Scientist: The target is a bacteriophage lysin domain-containing protein from Candidatus Kaiserbacteria.

Target sequence: MAKKPSLEILTSYLKTIENSVGSNLFRNLYFRIKGKTVDVLEDGDLSCANYVTAILHLFDLIKERHTTVVATIDDIVKSGWYEIKKPKRGALILWGFKKKDDGTQGRHRHVGFFIDSKNAISNDSAARSVARHHPTFGTFPNGEARRDILAYYWHDKLNQR

Starting minibinder: NEEEEEKEEFLYKETVDEIKDKFGVDDPEKAKKVVKEVLKKFPDTKIGNITDLQIIFVVNEFN

Predicted starting complex, target first:
């Protein structure tokens, strides 16, 4: 007697995230604004929420696609994601503002996926595409991370096969 | 309470910056007006869940 088929959701989700590295698919999104065609993601400069919500939406882990970090965080909480203290492969990461060399900060928080202690995957503004990078975004000489990790999130559907 | 007010103020500031940088609104005072008008026109919406389409609707209405 054959067992009922089931989706290996965590495995499929992780493979999709890994395979997205280098992708330009999430770089741009155009709206008509004041009679003009406008790329609200600035050619991959501001694409982190678009990337994350596209992946999550593909697996029914979020209600909507979003271009803003604020709306992304609101939607994931309402969709059953919760904070965890210790990250695990596939967790969402919410980062704080980028700390700049001149002591100022960027204006946008950042979202992406945790892989391991040395690797995250998110839309990289420098590459204008999805990239694998260190979870700190690098460190200053004093050891401080260029972005603080504000939260990790998990979803119980990823505990199931 | 004070913690909820601080969270709303943080979300407000971040939302203003997202609108300023993404939706063709270069002026932070215009971006603040967009937020206020979205919340007025969409009374079920709160600062934390303003959508892309709500922003664009308001930006297009008030040239």
């Amino acid at each position: 007697m054959a067992k009922k088929p089931s989706l290996e959701i965590l495995t499929s989700y992780l493979k999709t995230i890994e395979n997205s590295v280098g992708s330009n698919l999430f770089r741009n999104l155009y709206f008509r604004i004041k009679g003009k065609t406008v790329d609200v993601l600035e050619d991959g400069d501001l694409s982190c929420a678009n990337y994350v919500t596209a992946i999550l939406h593909l697996f029914d882990l979020i209600k909507e696609r979003h271009t803003t970090v604020v709306a992304t965080i609101d939607d994931i909480v309402k969709s059953g994601w919760y904070e965890i203290k210790k990250p695990k492969r596939g967790a969402l990461i919410l980062w704080g503002f980028k700390k700049k060399d001149d002591g100022t900060q960027g204006r946008h928080r950042h979202v992406g996926f945790f892989i391991d202690s040395k690797n995250a995957i998110s839309n990289d503004s420098a590459a204008r595409s999805v990239a694998r990078h260190h979870p700190t975004f690098g460190t200053f000489p004093n050891g401080e991370a260029r972005r603080d990790i504000l939260a990790y999130y998990w979803h119980d559907k990823l505990n199931q096969r | 309470n004070e913690e909820e007010e601080e969270k709303e103020e943080f979300l407000y500031k971040e939302t203003v910056d997202e609108i300023k940088d993404k939706f063709g609104v270069d002026d932070p005072e215009k971006a603040k007006k967009v937020v206020k008008e979205v919340l007025k026109k969409f009374p079920d919406t709160k600062i934390g869940n303003i959508t892309d389409l709500q922003i664009i609707f308001v930006v297009n209405e008030f040239n």

All structures and binding effects here are computational predictions, not measurements.

Which way does E18M+F23M shift affinity? Binder E18 hydrogen-bonds to the backbone of target V69 and V70, while F23 rests against target I33 and V40.

Colleague: Sharply downward, in the prediction. No reliable binding pose emerges. Methionine cannot reproduce glutamate's hydrogen bonds or phenylalanine's flat ring, and either loss could matter.

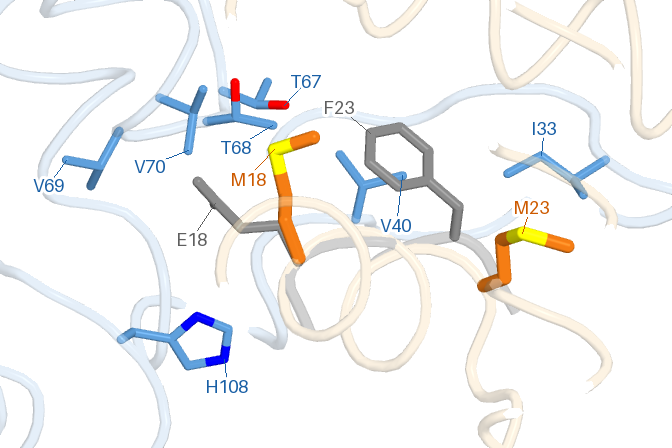
E18M+F23M overlaid on the parent's pose near target I33, V40, V69 and V70, with old side chains gray, new ones orange and target residues blue. Only one of the repeated predictions is pictured each time, with dashes for its possible hydrogen bonds; the description keeps to bonds found in a majority of the models.

Scientist: Is K20E+F23W likely to hurt? Binder K20 sits near the like-charged target R107, and F23 covers that hydrophobic patch.

Colleague: Yes, it likely hurts. E20 forms a salt bridge with R107 and W23 also reaches target F31, but binder L53 loses F31. The larger ring may crowd its neighbor.

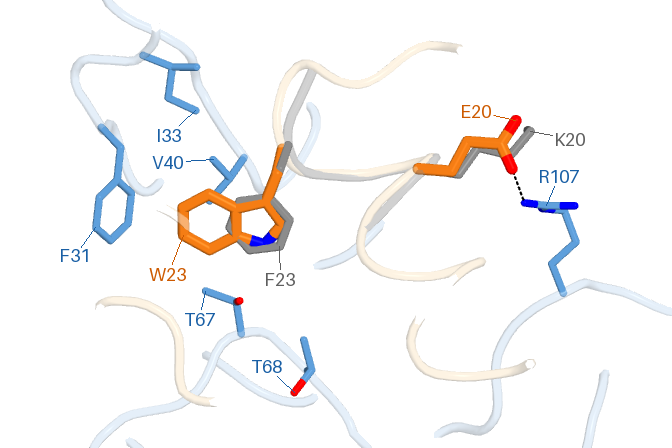
K20E+F23W with target F31, I33, V40 and R107.

Scientist: Does F10Y+I50M reduce affinity? Binder F10 lies against target F97 and R109, and I50 grazes target A71.

Colleague: No, predicted affinity seems steady, so the parent stays. Y10 holds no consistent contact and M50 remains peripheral, suggesting neither position contributes much.

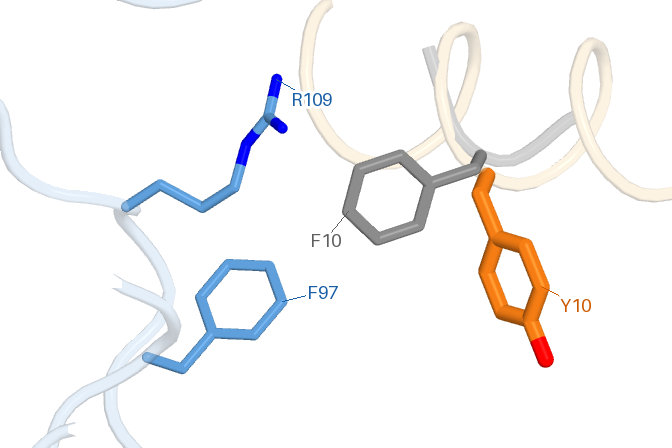
F10Y with target F97 and R109.

Scientist: What does D21S+N49R do to the complex? Binder D21 salt-bridges target R107 and hydrogen-bonds to target H108, while N49 touches target D74.

Colleague: It is predicted to weaken it greatly, leaving no dependable pose. Serine gives up the charge pairing, a plausible cause, though arginine's bulk may contribute.

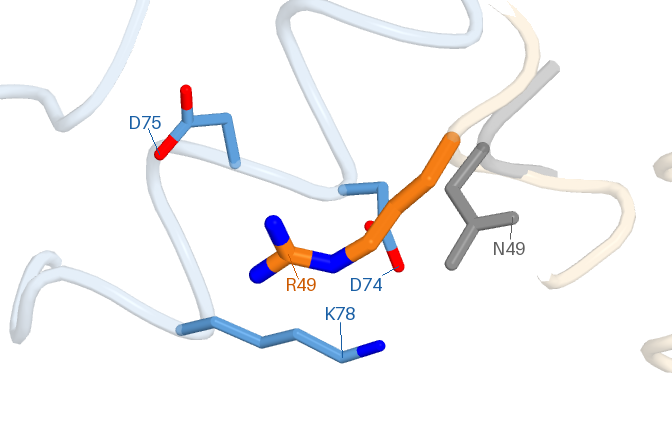
N49R with target D74, D75 and K78.

Scientist: Which way does T15R+D21W move affinity? Binder T15 brushes target V70, and D21 holds target R107 and H108.

Colleague: Predicted affinity drops steeply, with no convincing pose. Tryptophan puts a large neutral ring where a small acid fitted, although R15 could share the blame.

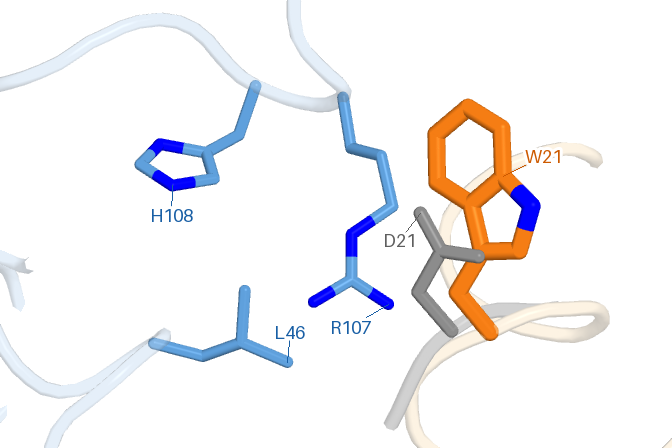
D21W with target L46, R107 and H108.

Scientist: Would D52R+V59W harm the interaction? Binder D52 hydrogen-bonds to target T67's side chain and backbone, and V59 leans on target K34.

Colleague: Yes, probably severely, as the model finds no settled pose. Both replacements add bulk, and arginine is poorly suited to accepting aspartate's hydrogen bonds.

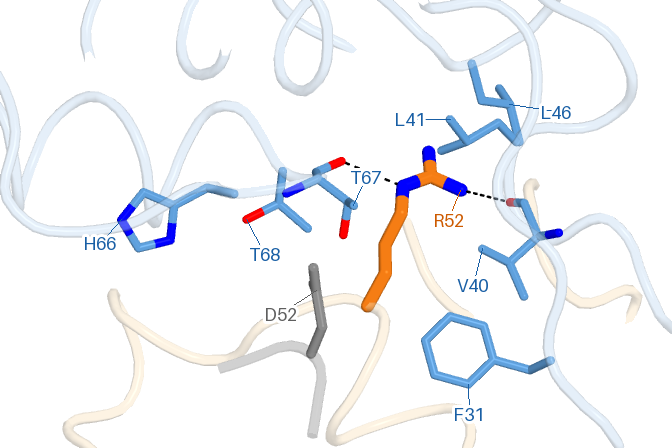
D52R with target F31, H66, T67 and T68.

Scientist: Does L11V+E18V lower affinity? Binder L11 skims target V70 and R109, and E18 contacts target T68 besides its backbone bonds.

Colleague: Yes, predicted affinity decreases. V18 still touches T68 but cannot bond to the V69 and V70 backbone. Binder D52 and N60 each lose a backbone bond too, which new polar contacts from binder D17 and K22 apparently cannot offset.

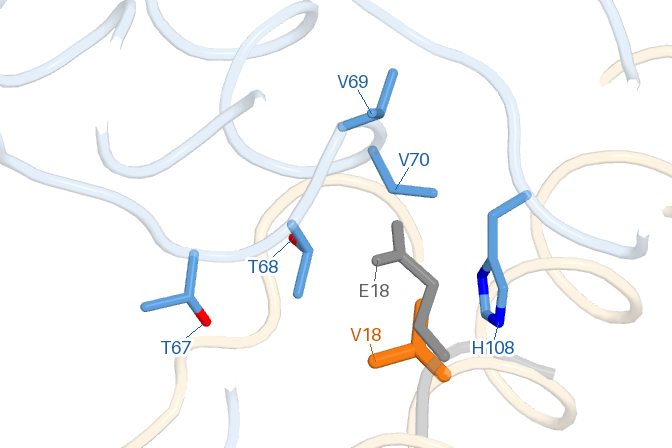
E18V with target T68, V69, V70 and H108.

Scientist: How does G48N+D52N affect the complex? Binder G48 only grazes target V70, A71 and D74, while D52 grips target T67.

Colleague: It is expected to weaken it greatly. N48 gains a hydrogen bond to D74, but binder N49 loses that contact. N52 keeps one bond to T67 and loses the backbone one, perhaps because an amide replaces an accepting oxygen with a donor.

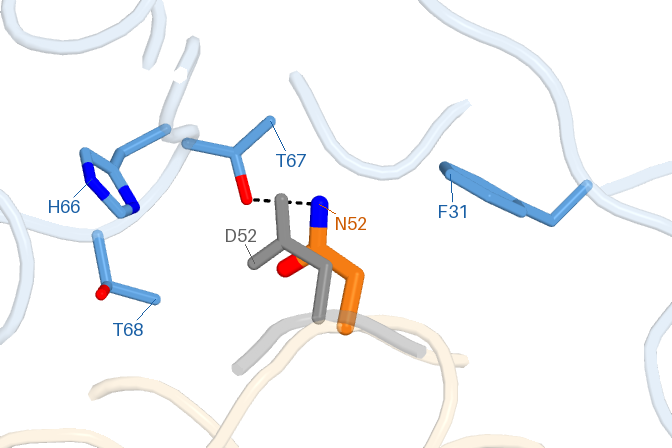
D52N with target F31, H66, T67 and T68.

Scientist: Predict the direction for E14Q+D21I. Binder E14 touches target V70 and salt-bridges target R109, as D21 does target R107.

Colleague: Far downward, by the prediction. Q14 still touches R109, and I21 nestles against target L46, R107 and H108, but both salt bridges vanish. Packing seems a poor substitute, even with binder D17 now pairing with R107.

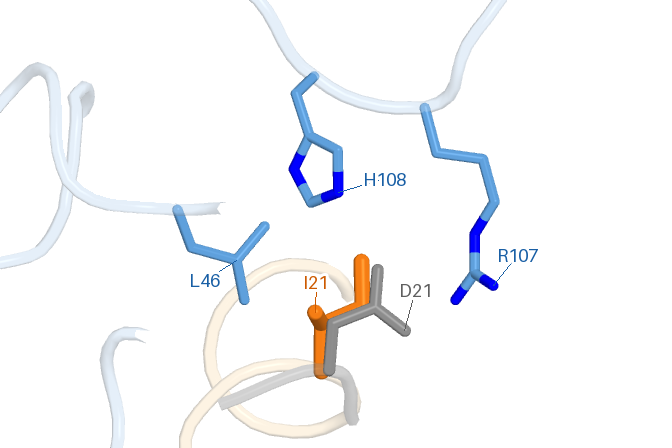
D21I with target L46, R107 and H108.

Scientist: Is E14R+F23Q likely to hurt? These replace the binder's partner for target R109 and its cover over target I33 and V40.

Colleague: Yes, it likely hurts badly, and no trustworthy pose remains. R14 would face another positive charge, while Q23 would put a polar group on a greasy surface.

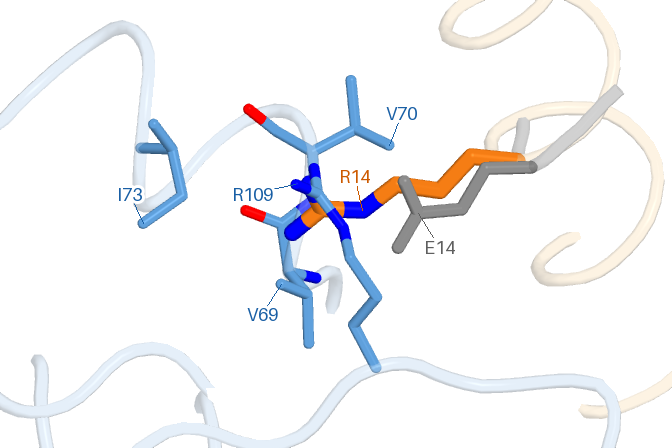
E14R overlaid on the parent's pose near target V70 and R109.

Scientist: Does E18S+N60W reduce affinity? Binder E18 bonds to the target backbone at V69 and V70, and N60 does so at R32 and K34.

Colleague: Yes, predicted affinity falls sharply, without a credible pose. Serine is probably too short, and tryptophan cannot mimic an amide that both donates and accepts hydrogen bonds.

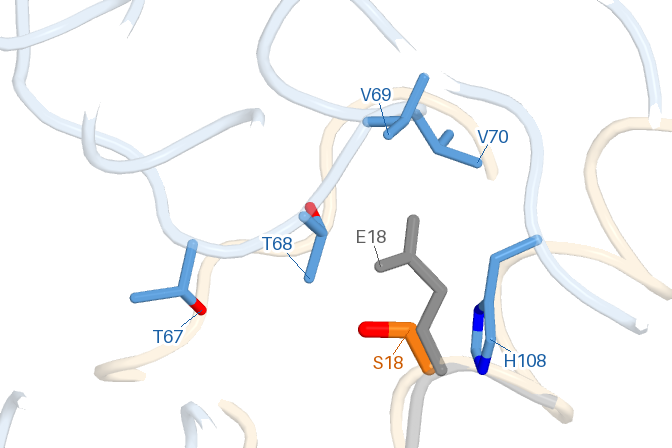
E18S overlaid on the parent's pose near target T68, V69 and V70.

Scientist: What does D17F+D21Y do to the complex? Both binder aspartates contact target R107, and D21 also holds target H108.

Colleague: The prediction is much weaker binding, with no clear pose. Aromatic rings can stack on arginine, but here that apparently cannot replace the acids.

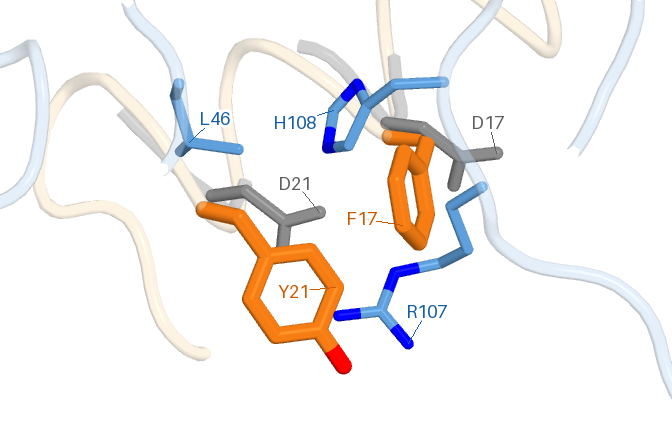
D17F+D21Y overlaid on the parent's pose near target R107 and H108.

Scientist: Which way does D21T+K22V shift affinity? Beside D21's salt bridge, binder K22 lies along target V40 and L46 and bonds to target T67's backbone.

Colleague: Strongly downward in the model, with no reliable pose. Threonine lacks the charge, and valine lacks lysine's reach and amino group. Every mutant removing D21 has fared badly, though always with a second replacement.

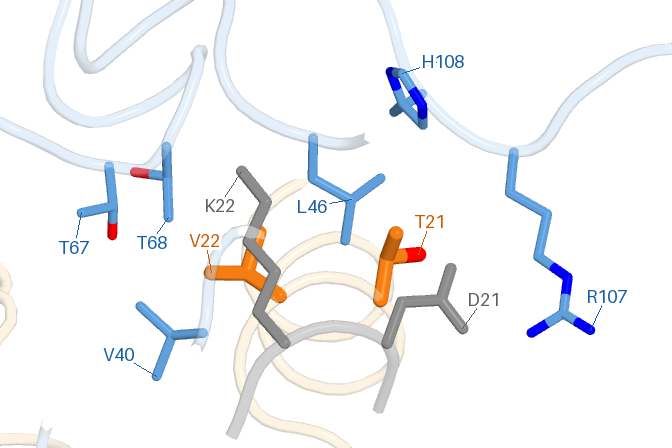
D21T+K22V with target V40, L46, T67, R107 and H108.

Scientist: Would D52N+F62Y hurt? Binder D52 bonds to target T67, and F62 just brushes target K34.

Colleague: Yes, a large loss is predicted. Y62 makes no lasting contact, N52 again loses the T67 backbone bond, and binder E18 loses its backbone bonds. Two poor mutants sharing D52N suggest that the carboxylate matters.

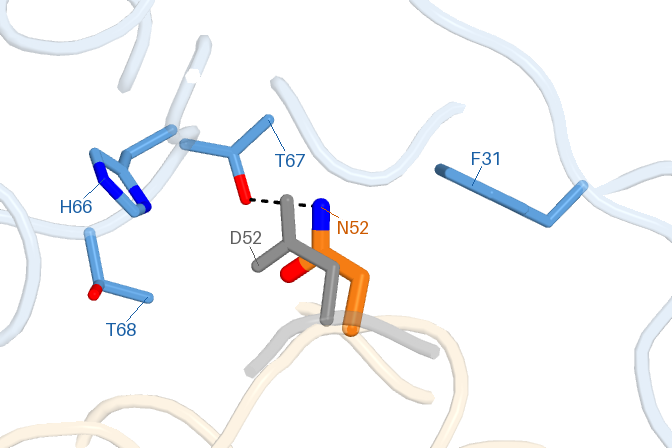
D52N with target F31, H66, T67 and T68.

Scientist: Does N49S+I56V lower affinity? Binder N49 touches target D74, and I56 sits against target F31 and I33.

Colleague: No, predicted affinity increases, and this becomes the parent. S49 only skims target D74 and K78. V56 keeps both contacts, while binder F23 and D52 now reach F31. Smaller side chains may let the surfaces settle closer.

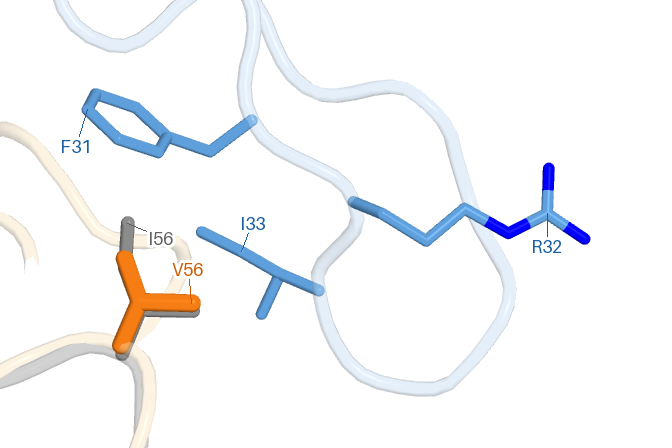
I56V with target F31, R32 and I33.

Scientist: What does L11F+V56I do to the complex? Binder L11 grazes target V70 and R109, and V56 touches target F31 and I33.

Colleague: It is predicted to weaken it, so the parent stays. F11 finds no stable contact. I56 keeps its partners, but binder F23 and D52 lose F31. That supports valine at 56, though L11F clouds the comparison.

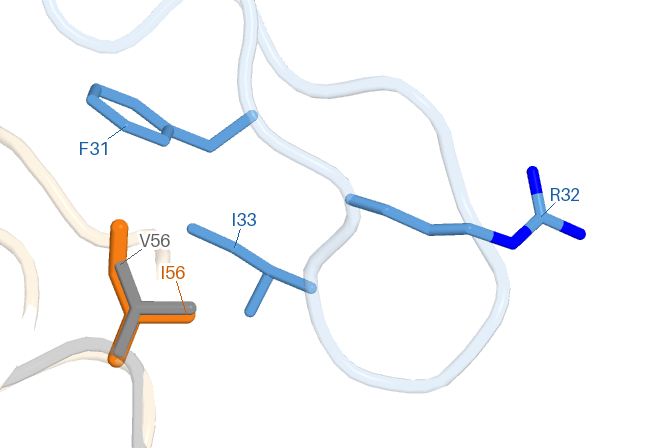
V56I with target F31, R32 and I33.

Scientist: Predict the direction for D17T+E18D. Binder D17 rests on target R107, and E18 touches target T68 and bonds to the backbone just beyond it.

Colleague: Upward, in the prediction, and both replacements carry forward. T17 still touches R107. D18 keeps T68 and trades the backbone bonds for a hydrogen bond to target H108. The shorter acid may suit that partner, though T17 could also contribute.

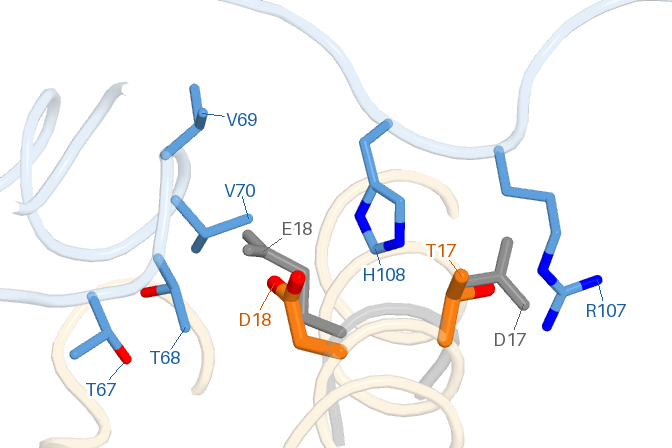
D17T+E18D with target T68, V69, V70, R107 and H108.

Scientist: Is K13Q+P28E likely to hurt? Neither binder residue consistently touches the target.

Colleague: No, the predicted interaction stays about the same, and the parent is kept. Both new residues remain out of contact, which probably explains it.

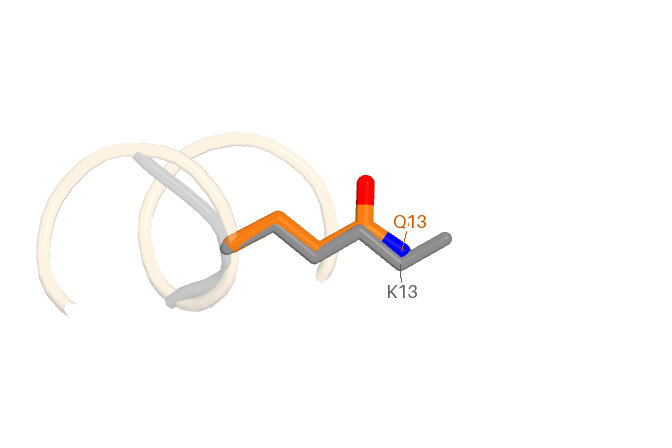
K13Q, with no target residue close enough to be drawn.

Scientist: Which design comes out best?

Colleague: The one carrying D17T+E18D+N49S+I56V, predicted to bind better than the start and with a confidently modelled interface.

Final sequence: NEEEEEKEEFLYKETVTDIKDKFGVDDPEKAKKVVKEVLKKFPDTKIGSITDLQIVFVVNEFN

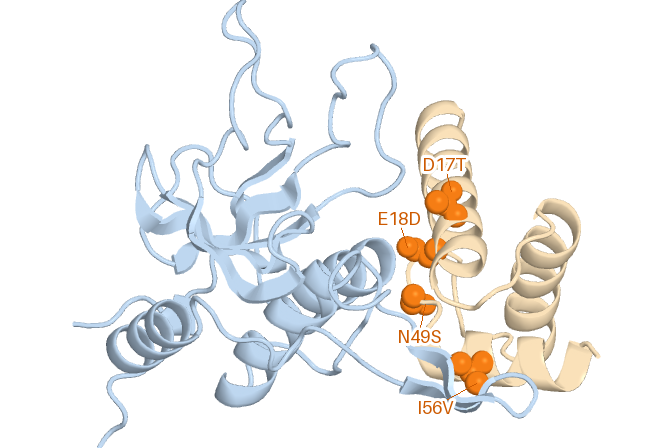
The final complex, with the target pale blue, the binder pale orange and side chains differing from the start as orange spheres.

Scientist: What does this target want from a binder?

Colleague: Replacements came in pairs, so individual roles are inferred. The predictions favor acids on the binder's first helix: E14 for target R109, D21 for target R107 and H108, and D18 for H108, with threonine suiting neighboring position 17. They also favor binder K22 and D52 bonding to target T67, and binder N60 bonding to the target backbone at R32 and K34.

The target's hydrophobic patch of F31, I33 and V40 seems best covered by binder F23, L53 and a compact V56, while a small serine suits loop position 49. Binder positions 10, 13, 28 and 50 appear tolerant. The predictions argue against neutralizing or reversing the acids at 14, 18, 21 and 52, replacing F23, or adding bulk around that patch, even when doing so creates new contacts.